# A nanobody against UDP-glucose 4-epimerase

The surface this nanobody covers on UDP-glucose 4-epimerase from Bacteroidota is made largely of loops, bordered by strands and short stretches of helix. It mixes exposed aromatic rings with charged side chains.

Target sequence: MNQIKITALAKDVVRQLQNRHGRLMFHISGGCCDGTQPQCYELGEFRLGEVDIKLGDVCDCAIYTTNDQLAFWKDTELTLDVSPGKGGGFSLEAPLGVRFIMKSSKCALNS

Starting nanobody: QVQLVESGGGSVQPGGSLRLSCVVSGYTSSITVTGWFRQVPGKGLEWVSGIRIKYGDTYYADSVKGRFTISQDNAKNTVYLQMNSLKPEDTAMYYCAADDYITEDLLEFEYWGKGTQVTVSS

Structure prediction before any mutation:
Amino acid sequence: MNQIKITALAKDVVRQLQNRHGRLMFHISGGCCDGTQPQCYELGEFRLGEVDIKLGDVCDCAIYTTNDQLAFWKDTELTLDVSPGKGGGFSLEAPLGVRFIMKSSKCALNS
Amino acid sequence: QVQLVESGGGSVQPGGSLRLSCVVSGYTSSITVTGWFRQVPGKGLEWVSGIRIKYGDTYYADSVKGRFTISQDNAKNTVYLQMNSLKPEDTAMYYCAADDYITEDLLEFEYWGKGTQVTVSS
Repeated sequence: MNQIKITALAKDVVRQLQNRHGRLMFHISGGCCDGTQPQCYELGEFRLGEVDIKLGDVCDCAIYTTNDQLAFWKDTELTLDVSPGKGGGFSLEAPLGVRFIMKSSKCALNS
Repeated sequence: QVQLVESGGGSVQPGGSLRLSCVVSGYTSSITVTGWFRQVPGKGLEWVSGIRIKYGDTYYADSVKGRFTISQDNAKNTVYLQMNSLKPEDTAMYYCAADDYITEDLLEFEYWGKGTQVTVSS
């Protein structure tokens, strides 16, 4: 799957970050549906290792995950969204007072 | 190589303030990020705050947001952590760290200081 869906709100945040920082990338290392926060970096700023696998693209930004997380994310419809709250770690959206979230079609329908 | 020396720790009562300093020396031109970490006795290392050197954007753990402020003085190669409204649970050894890159595991910074103790108690 090469393309990941994006909400209008998240697209606005990505555009704002692209204007300031140039080319971006995302990295997802957690595998929990409701707790997964993609981290956003400038392209080249994050040290990609041998365990990192490209999951797809969103707004011309590559999204990476780890090889042990690939099975969790493959074969689902994924949507990059943004919510109020504080981005964790060094994620570029954190100073804006928001956080990126990854929504999965499998997780949204469970109950 | 890159060396980091922390200072400014000490004892303070709850609600008090301290300012930590971290002097960075050696081959610093490639450093992309610096940050503060802490370790409560008997517990693991916890990321507290970080700063990207290029634009000076600042980042905080939820537990300290609004109370702690990270800043830098590039002319002095120094990073500061202003700690306000201190609580007993802020008692820990505080470490400065730096790296050329960001990694998934924030605890994998390449360069570390030896730490400075902060104690918050009545």

Residues are numbered sequentially along each chain, not by an antibody scheme. Structures and outcomes alike come from a model's predictions, with nothing measured in a lab. Every change is made to the nanobody, and each mutant is compared with the parent sequence, meaning the best design so far.

## CDR2 and its neighbors

What happens when isoleucine 51 goes to phenylalanine and aspartate 99 to tyrosine? Predicted affinity decreases sharply. In the parent sequence, Ile51 in CDR2 only grazes target Phe90, and Asp99 in CDR3 only grazes target Arg47. The model cannot place the mutant with confidence, and such faint contacts do little to explain why.

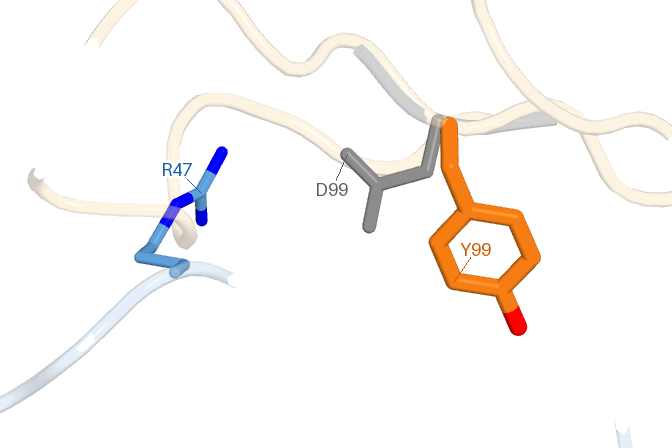
Aspartate 99 to tyrosine near target Arg47, with the mutant laid onto the parent's pose, the old side chain gray, the new one orange and target residues blue. Here and below, any dashes link polar atoms that lie close in one sampled model; the text follows the consensus of the predictions, so the two can differ.

How does arginine 52 to methionine fare alongside tyrosine 59 to arginine? The pair is computed to be strongly unfavorable. The binder's Arg52 forms a salt bridge with target Glu45, hydrogen-bonds to the Phe90 backbone and rests against Phe90 and Leu92. Its Tyr59 covers target Gly89, Phe90, Ala94 and Pro95. No reliable pose remains, plausibly because methionine cannot form the salt bridge and arginine suits that nonpolar patch poorly.

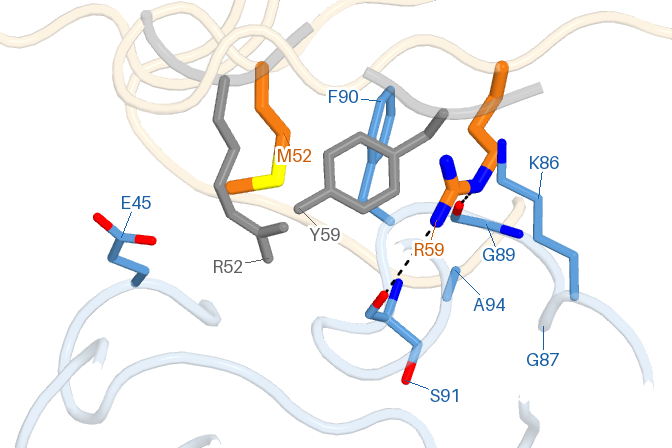
Arginine 52 to methionine and tyrosine 59 to arginine, with target Glu45, Gly89, Phe90 and Ala94.

What about lysine 54 to arginine with aspartate 105 to asparagine? The mutant is less likely to bind, by the model, and its placement is uncertain. The binder's Lys54 hardly reaches target Glu42, and Asp105 in CDR3 makes no lasting contact, so the contacts leave this result unexplained.

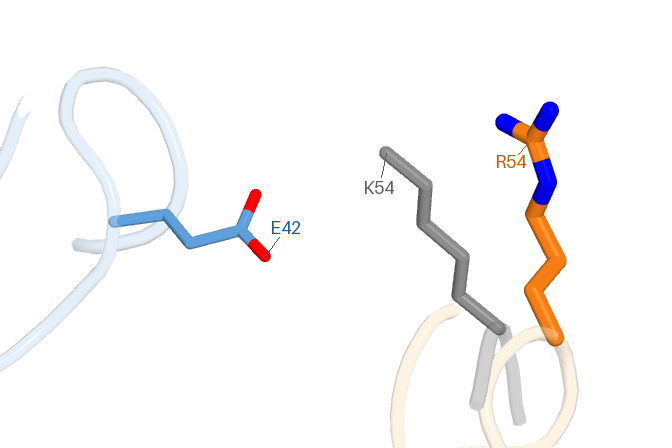
Lysine 54 to arginine near target Glu42, with the mutant laid onto the parent's pose.

And if lysine 54 to arginine is paired with glycine 50 to methionine? Predicted affinity decreases steeply, again without a dependable pose. The binder's Gly50 lies just within reach of target Phe90, so a long side chain there may crowd the ring, though neither change is tested alone.

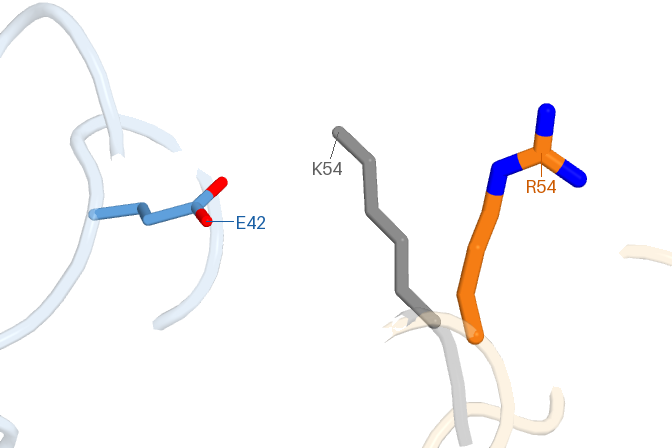
Lysine 54 to arginine in this mutant, laid onto the parent's pose beside target Glu42.

What follows from arginine 52 to lysine and tyrosine 59 to methionine? The model rates binding as less likely and settles on no clear pose. Lysine keeps a positive charge for target Glu45 but lacks arginine's broad hydrogen-bonding group, while methionine gives up the flat ring beside target Phe90. Either could matter.

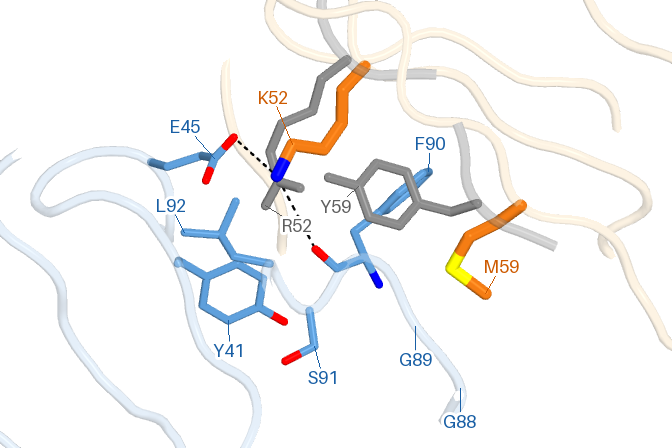
Arginine 52 to lysine and tyrosine 59 to methionine, with target Glu45, Gly89, Phe90 and Leu92.

How does the model respond to threonine 34 to valine, in CDR1, with isoleucine 51 to methionine? Predicted affinity stays about the same. Both positions merely brush target Phe90, before and after. The binder's Thr32 comes to rest on target Glu45 and its Tyr55 gains a hydrogen bond to target Glu42, but the parent sequence is kept.

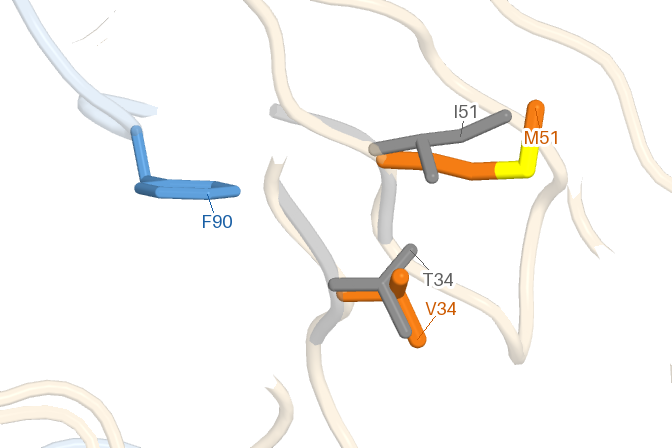
Threonine 34 to valine and isoleucine 51 to methionine near target Phe90.

What is the effect of arginine 52 to phenylalanine with tyrosine 55 to aspartate? These changes are computed to be highly unfavorable, leaving no trustworthy pose. Phenylalanine cannot supply arginine's polar links to target Glu45 and the Phe90 backbone. Aspartate removes the ring that leans on target His21 and may put a negative charge near target Glu42.

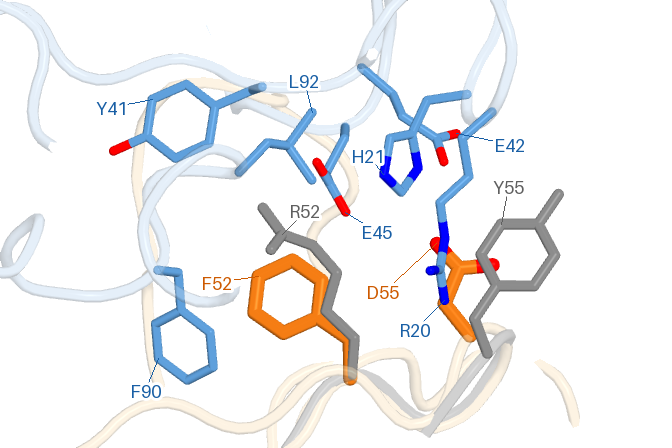
Arginine 52 to phenylalanine and tyrosine 55 to aspartate, laid onto the parent's pose with target His21, Glu42, Glu45 and Phe90.

## Around target Glu45, Arg47 and Phe90

What comes of valine 33 to asparagine and tyrosine 101 to glycine? Predicted affinity decreases, and the pose becomes uncertain. Val33 in CDR1 sits against target Phe90, and Tyr101 in CDR3 against target Arg47. A polar amide probably suits the first spot less well, and glycine leaves no side chain to fill the second.

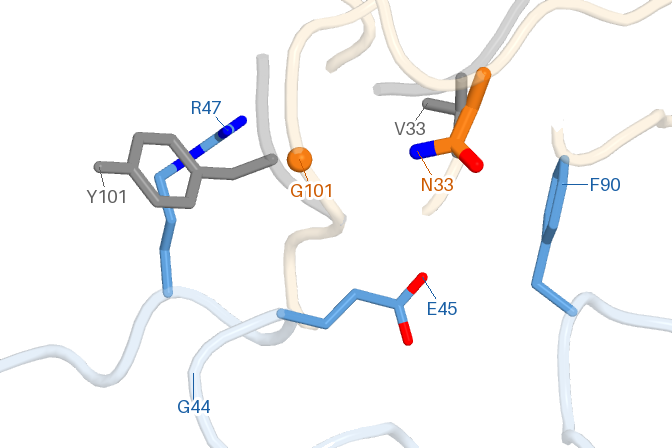
Valine 33 to asparagine and tyrosine 101 to glycine, with target Glu45, Arg47 and Phe90.

Where do tyrosine 59 to phenylalanine and threonine 103 to leucine lead? The mutant is less likely to bind, by the model, which cannot position it firmly. Phenylalanine keeps the ring that covers target Phe90 but drops its hydroxyl, and leucine replaces a small polar residue lying against target Arg47. The contacts cannot say which change is responsible.

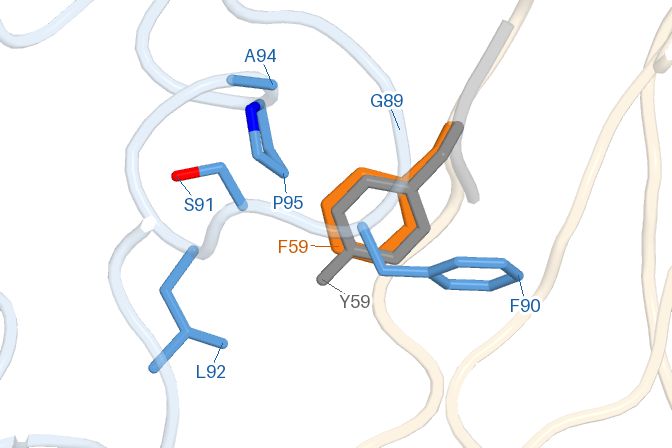
Tyrosine 59 to phenylalanine beside target Gly89, Phe90, Ser91 and Pro95.

What about threonine 32 to arginine with threonine 103 to serine? Predicted affinity increases, and this mutant becomes the parent sequence. In CDR1, Arg32 lies against target Glu45, which threonine scarcely reached, and the opposite charges may help. In CDR3, Ser103 hydrogen-bonds to target Arg47, where threonine simply rested. The binder's Lys54 also gains a salt bridge with target Glu42.

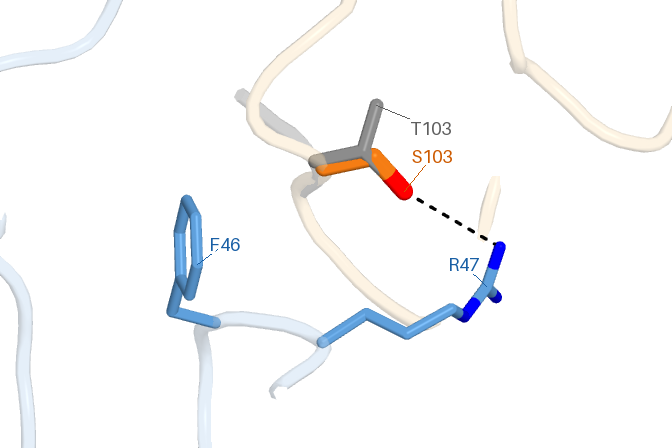
Threonine 103 to serine beside target Phe46 and Arg47.

## CDR2 from the helices to target Glu45

What does aspartate 57 to tyrosine do on its own? It is computed to be favorable and is carried forward. Aspartate formed a salt bridge with target Arg20 and touched Pro95. Tyrosine keeps the Pro95 contact, hydrogen-bonds to target Arg20 and His21, and lies against His21. The binder's Tyr55 also gains hydrogen bonds to target His21 and Glu42. Broader coverage apparently outweighs the losses, which include that salt bridge and the one from the binder's Lys54.

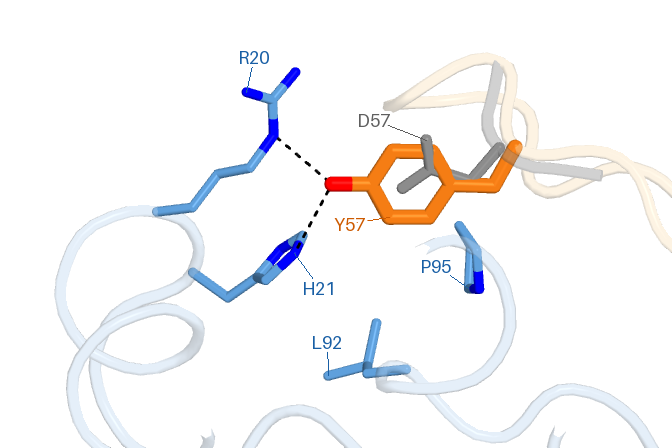
Aspartate 57 to tyrosine among target Arg20, His21, Leu92 and Pro95.

How do arginine 52 to tyrosine and tyrosine 101 to threonine compare with this parent sequence? Predicted affinity decreases. Tyr52 still touches target Leu92, but a hydrogen bond replaces the salt bridge to Glu45, and the link to the Phe90 backbone disappears. Thr101 hydrogen-bonds to target Arg47 but no longer covers Glu45. The binder's Ile102 also leaves target Phe90, suggesting a looser center.

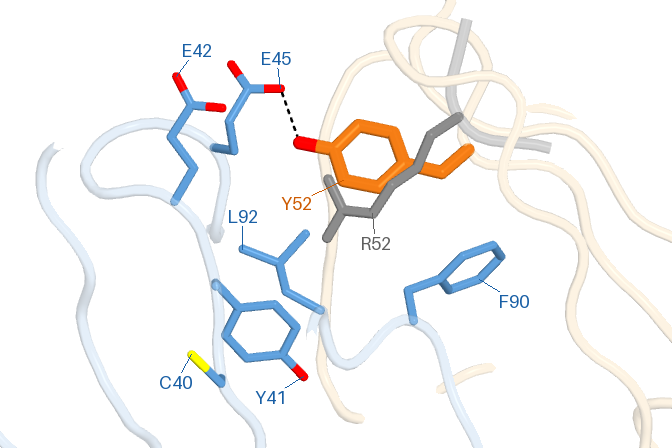
Arginine 52 to tyrosine, with target Glu45, Phe90 and Leu92.

## CDR3 along the target's loop

What happens with threonine 58 to glutamine and isoleucine 102 to tyrosine? The mutant is more likely to bind, by the model, and becomes the parent sequence. Tyr102 keeps isoleucine's contacts with target Tyr41, Glu45 and Phe90, along with the backbone hydrogen bonds to Glu45 and Arg47, and it also reaches Phe46. The binder's framework Trp47 gains contact with target Phe90. Gln58 has no stable contact, so the larger ring is the likelier cause, though it is not tested alone.

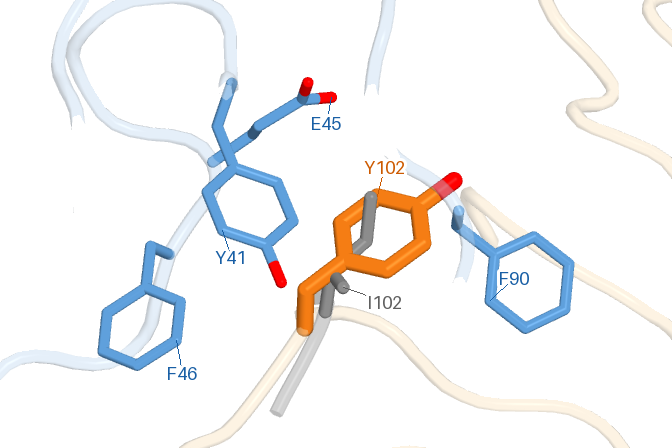
Isoleucine 102 to tyrosine among target Tyr41, Glu45, Phe46 and Phe90.

What results from arginine 52 to lysine with tyrosine 102 to asparagine? There is a large decrease in predicted affinity. Lys52 preserves the salt bridge to target Glu45 and the hydrogen bond to the Phe90 backbone. Asn102, however, loses the aromatic packing and the backbone pairing, and only skims target Arg47. The contacts point mainly to position 102.

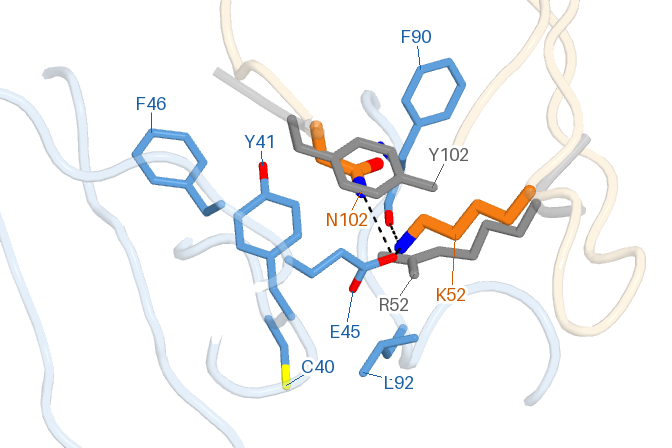
Arginine 52 to lysine and tyrosine 102 to asparagine, with target Tyr41, Glu45, Phe46 and Phe90.

And tyrosine 102 to serine with serine 103 to threonine? This pair is computed to be very unfavorable. Ser102 makes only glancing contact with target Phe46 and Arg47, and position 103 is marginal before and after. The binder's Tyr101 takes over backbone pairing with target Arg47, while its Asp99 loses a salt bridge to that residue. A bulky side chain at 102 seems to hold CDR3 in register.

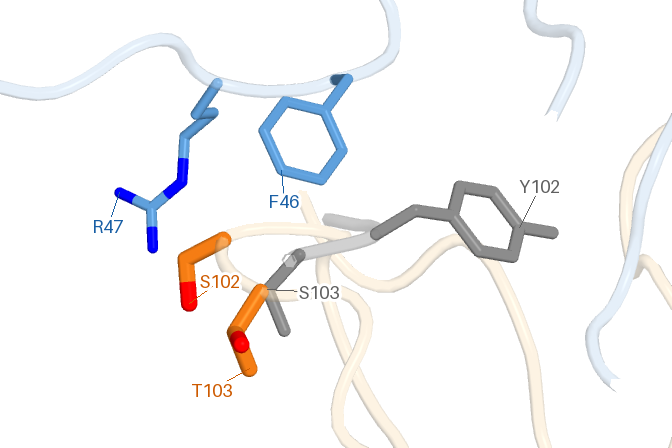
Tyrosine 102 to serine and serine 103 to threonine near target Phe46 and Arg47, with the old binder laid onto the new pose.

What do serine 103 to methionine and leucine 107 to arginine bring? Predicted affinity increases, and both changes are kept. Met103 hardly touches target Phe46 and Arg47, and position 107 has no regular contact before or after, so direct contacts do not explain the gain. Elsewhere, hydrogen bonds return between the binder's Tyr57 and target Arg20 and between its Glu104 and target Ser29, while its Phe109 leaves target Phe90.

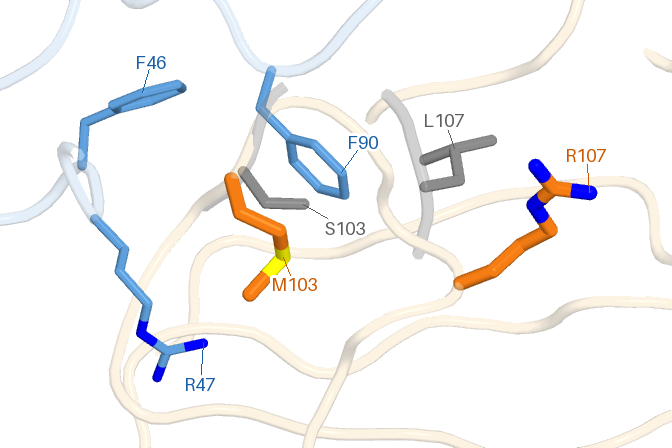
Serine 103 to methionine and leucine 107 to arginine, with target Phe46, Arg47 and Phe90.

How does methionine 103 to serine fare with glutamate 104 to serine? The model finds binding about equally likely, so the parent sequence stands. Position 103 remains peripheral, and Ser104 gives up glutamate's hydrogen bond to target Ser29. Renewed contacts from the binder's Leu106 to target Gly89 and from its Phe109 to target Phe90 may compensate.

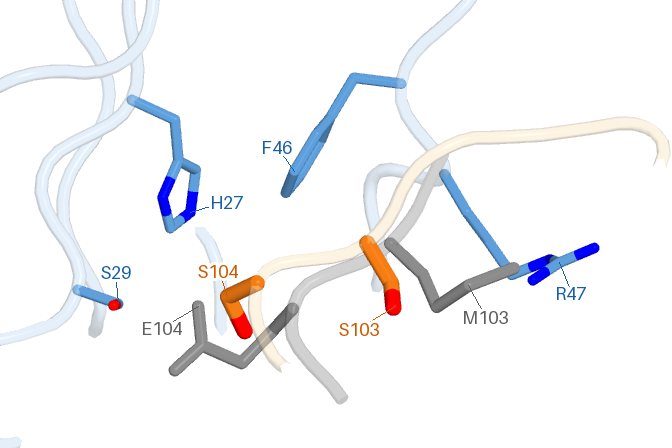
Methionine 103 to serine and glutamate 104 to serine, with target His27, Ser29, Phe46 and Arg47.

## The CDR2 and CDR3 sides of the interface

What is the outcome of arginine 52 to leucine with tyrosine 55 to tryptophan? The mutant is far less likely to bind, by the model. Leu52 rests on target Phe90 but loses the salt bridge to Glu45 and the backbone hydrogen bond. Trp55 retains contact with target His21 and Glu42, but gives up Arg20 and the hydrogen bond to His21. The extra nonpolar bulk apparently cannot replace these polar links.

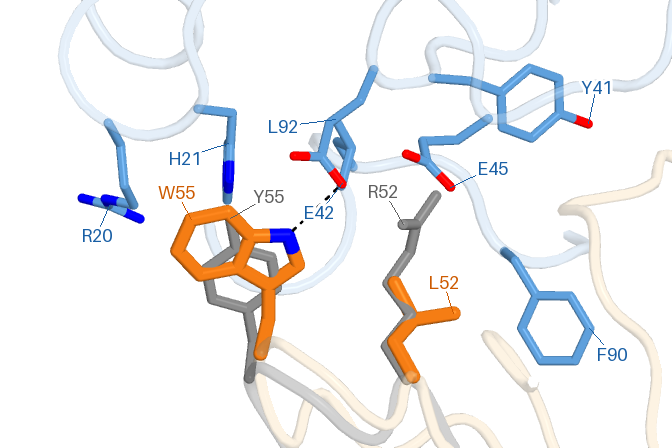
Arginine 52 to leucine and tyrosine 55 to tryptophan, with target Arg20, His21, Glu42, Glu45 and Phe90.

What about glutamate 104 to serine with arginine 107 to leucine? Predicted affinity is essentially unchanged, and the parent sequence is retained. Ser104 again lacks the hydrogen bond to target Ser29, which suggests that bond is dispensable. Neither residue at position 107 engages the target steadily.

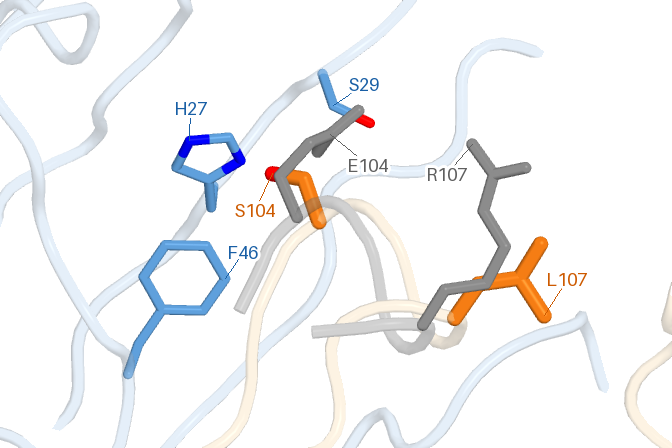
Glutamate 104 to serine and arginine 107 to leucine, with target His27, Ser29 and Phe46.

## What this surface asks of a binder

The best design carries threonine 32 to arginine, aspartate 57 to tyrosine, threonine 58 to glutamine, isoleucine 102 to tyrosine, threonine 103 to methionine and leucine 107 to arginine. Its predicted affinity is far above that of the starting nanobody, and its interface is modelled with confidence.

Final sequence: QVQLVESGGGSVQPGGSLRLSCVVSGYTSSIRVTGWFRQVPGKGLEWVSGIRIKYGYQYYADSVKGRFTISQDNAKNTVYLQMNSLKPEDTAMYYCAADDYYMEDLREFEYWGKGTQVTVSS

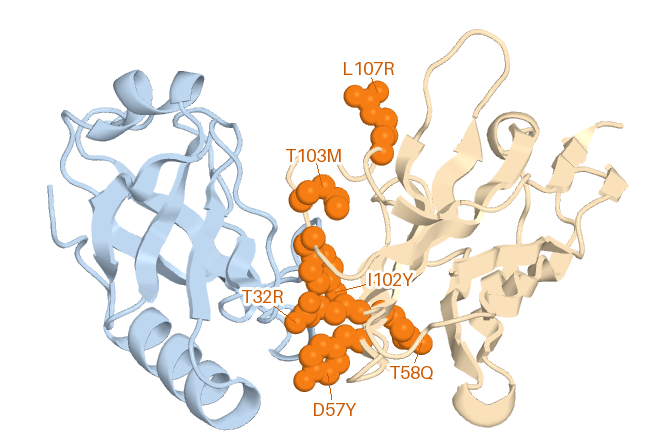
The whole final complex, with the target pale blue, the binder pale orange and the side chains that differ from the start as orange spheres.

The predictions favor a binder that surrounds target Phe90, here with Val33, Trp47, Tyr59, Tyr102 and Leu106. Position 102 appears to need a large, mostly nonpolar side chain, with tyrosine the best of those tried, so that its backbone pairs with target Glu45 and Arg47. Position 52 favors arginine, which links target Glu45 to the Phe90 backbone. Every mutant replacing it scores worse, although each also carries another change.

Toward the helices, the predictions favor tyrosines that both pack and hydrogen-bond: Tyr55 and Tyr57 at target Arg20 and His21, and Tyr59 at target Phe90 and Ser91. Of these, only Tyr57 is supported by a change made alone. The binder's Arg32, Asp99 and Tyr101 complete the contacts with target Glu45 and Arg47, while positions 103, 104 and 107 look more tolerant.

The predictions argue against small polar residues at 102, uncharged residues at 52, and removing the tyrosines at 55, 59 or 101.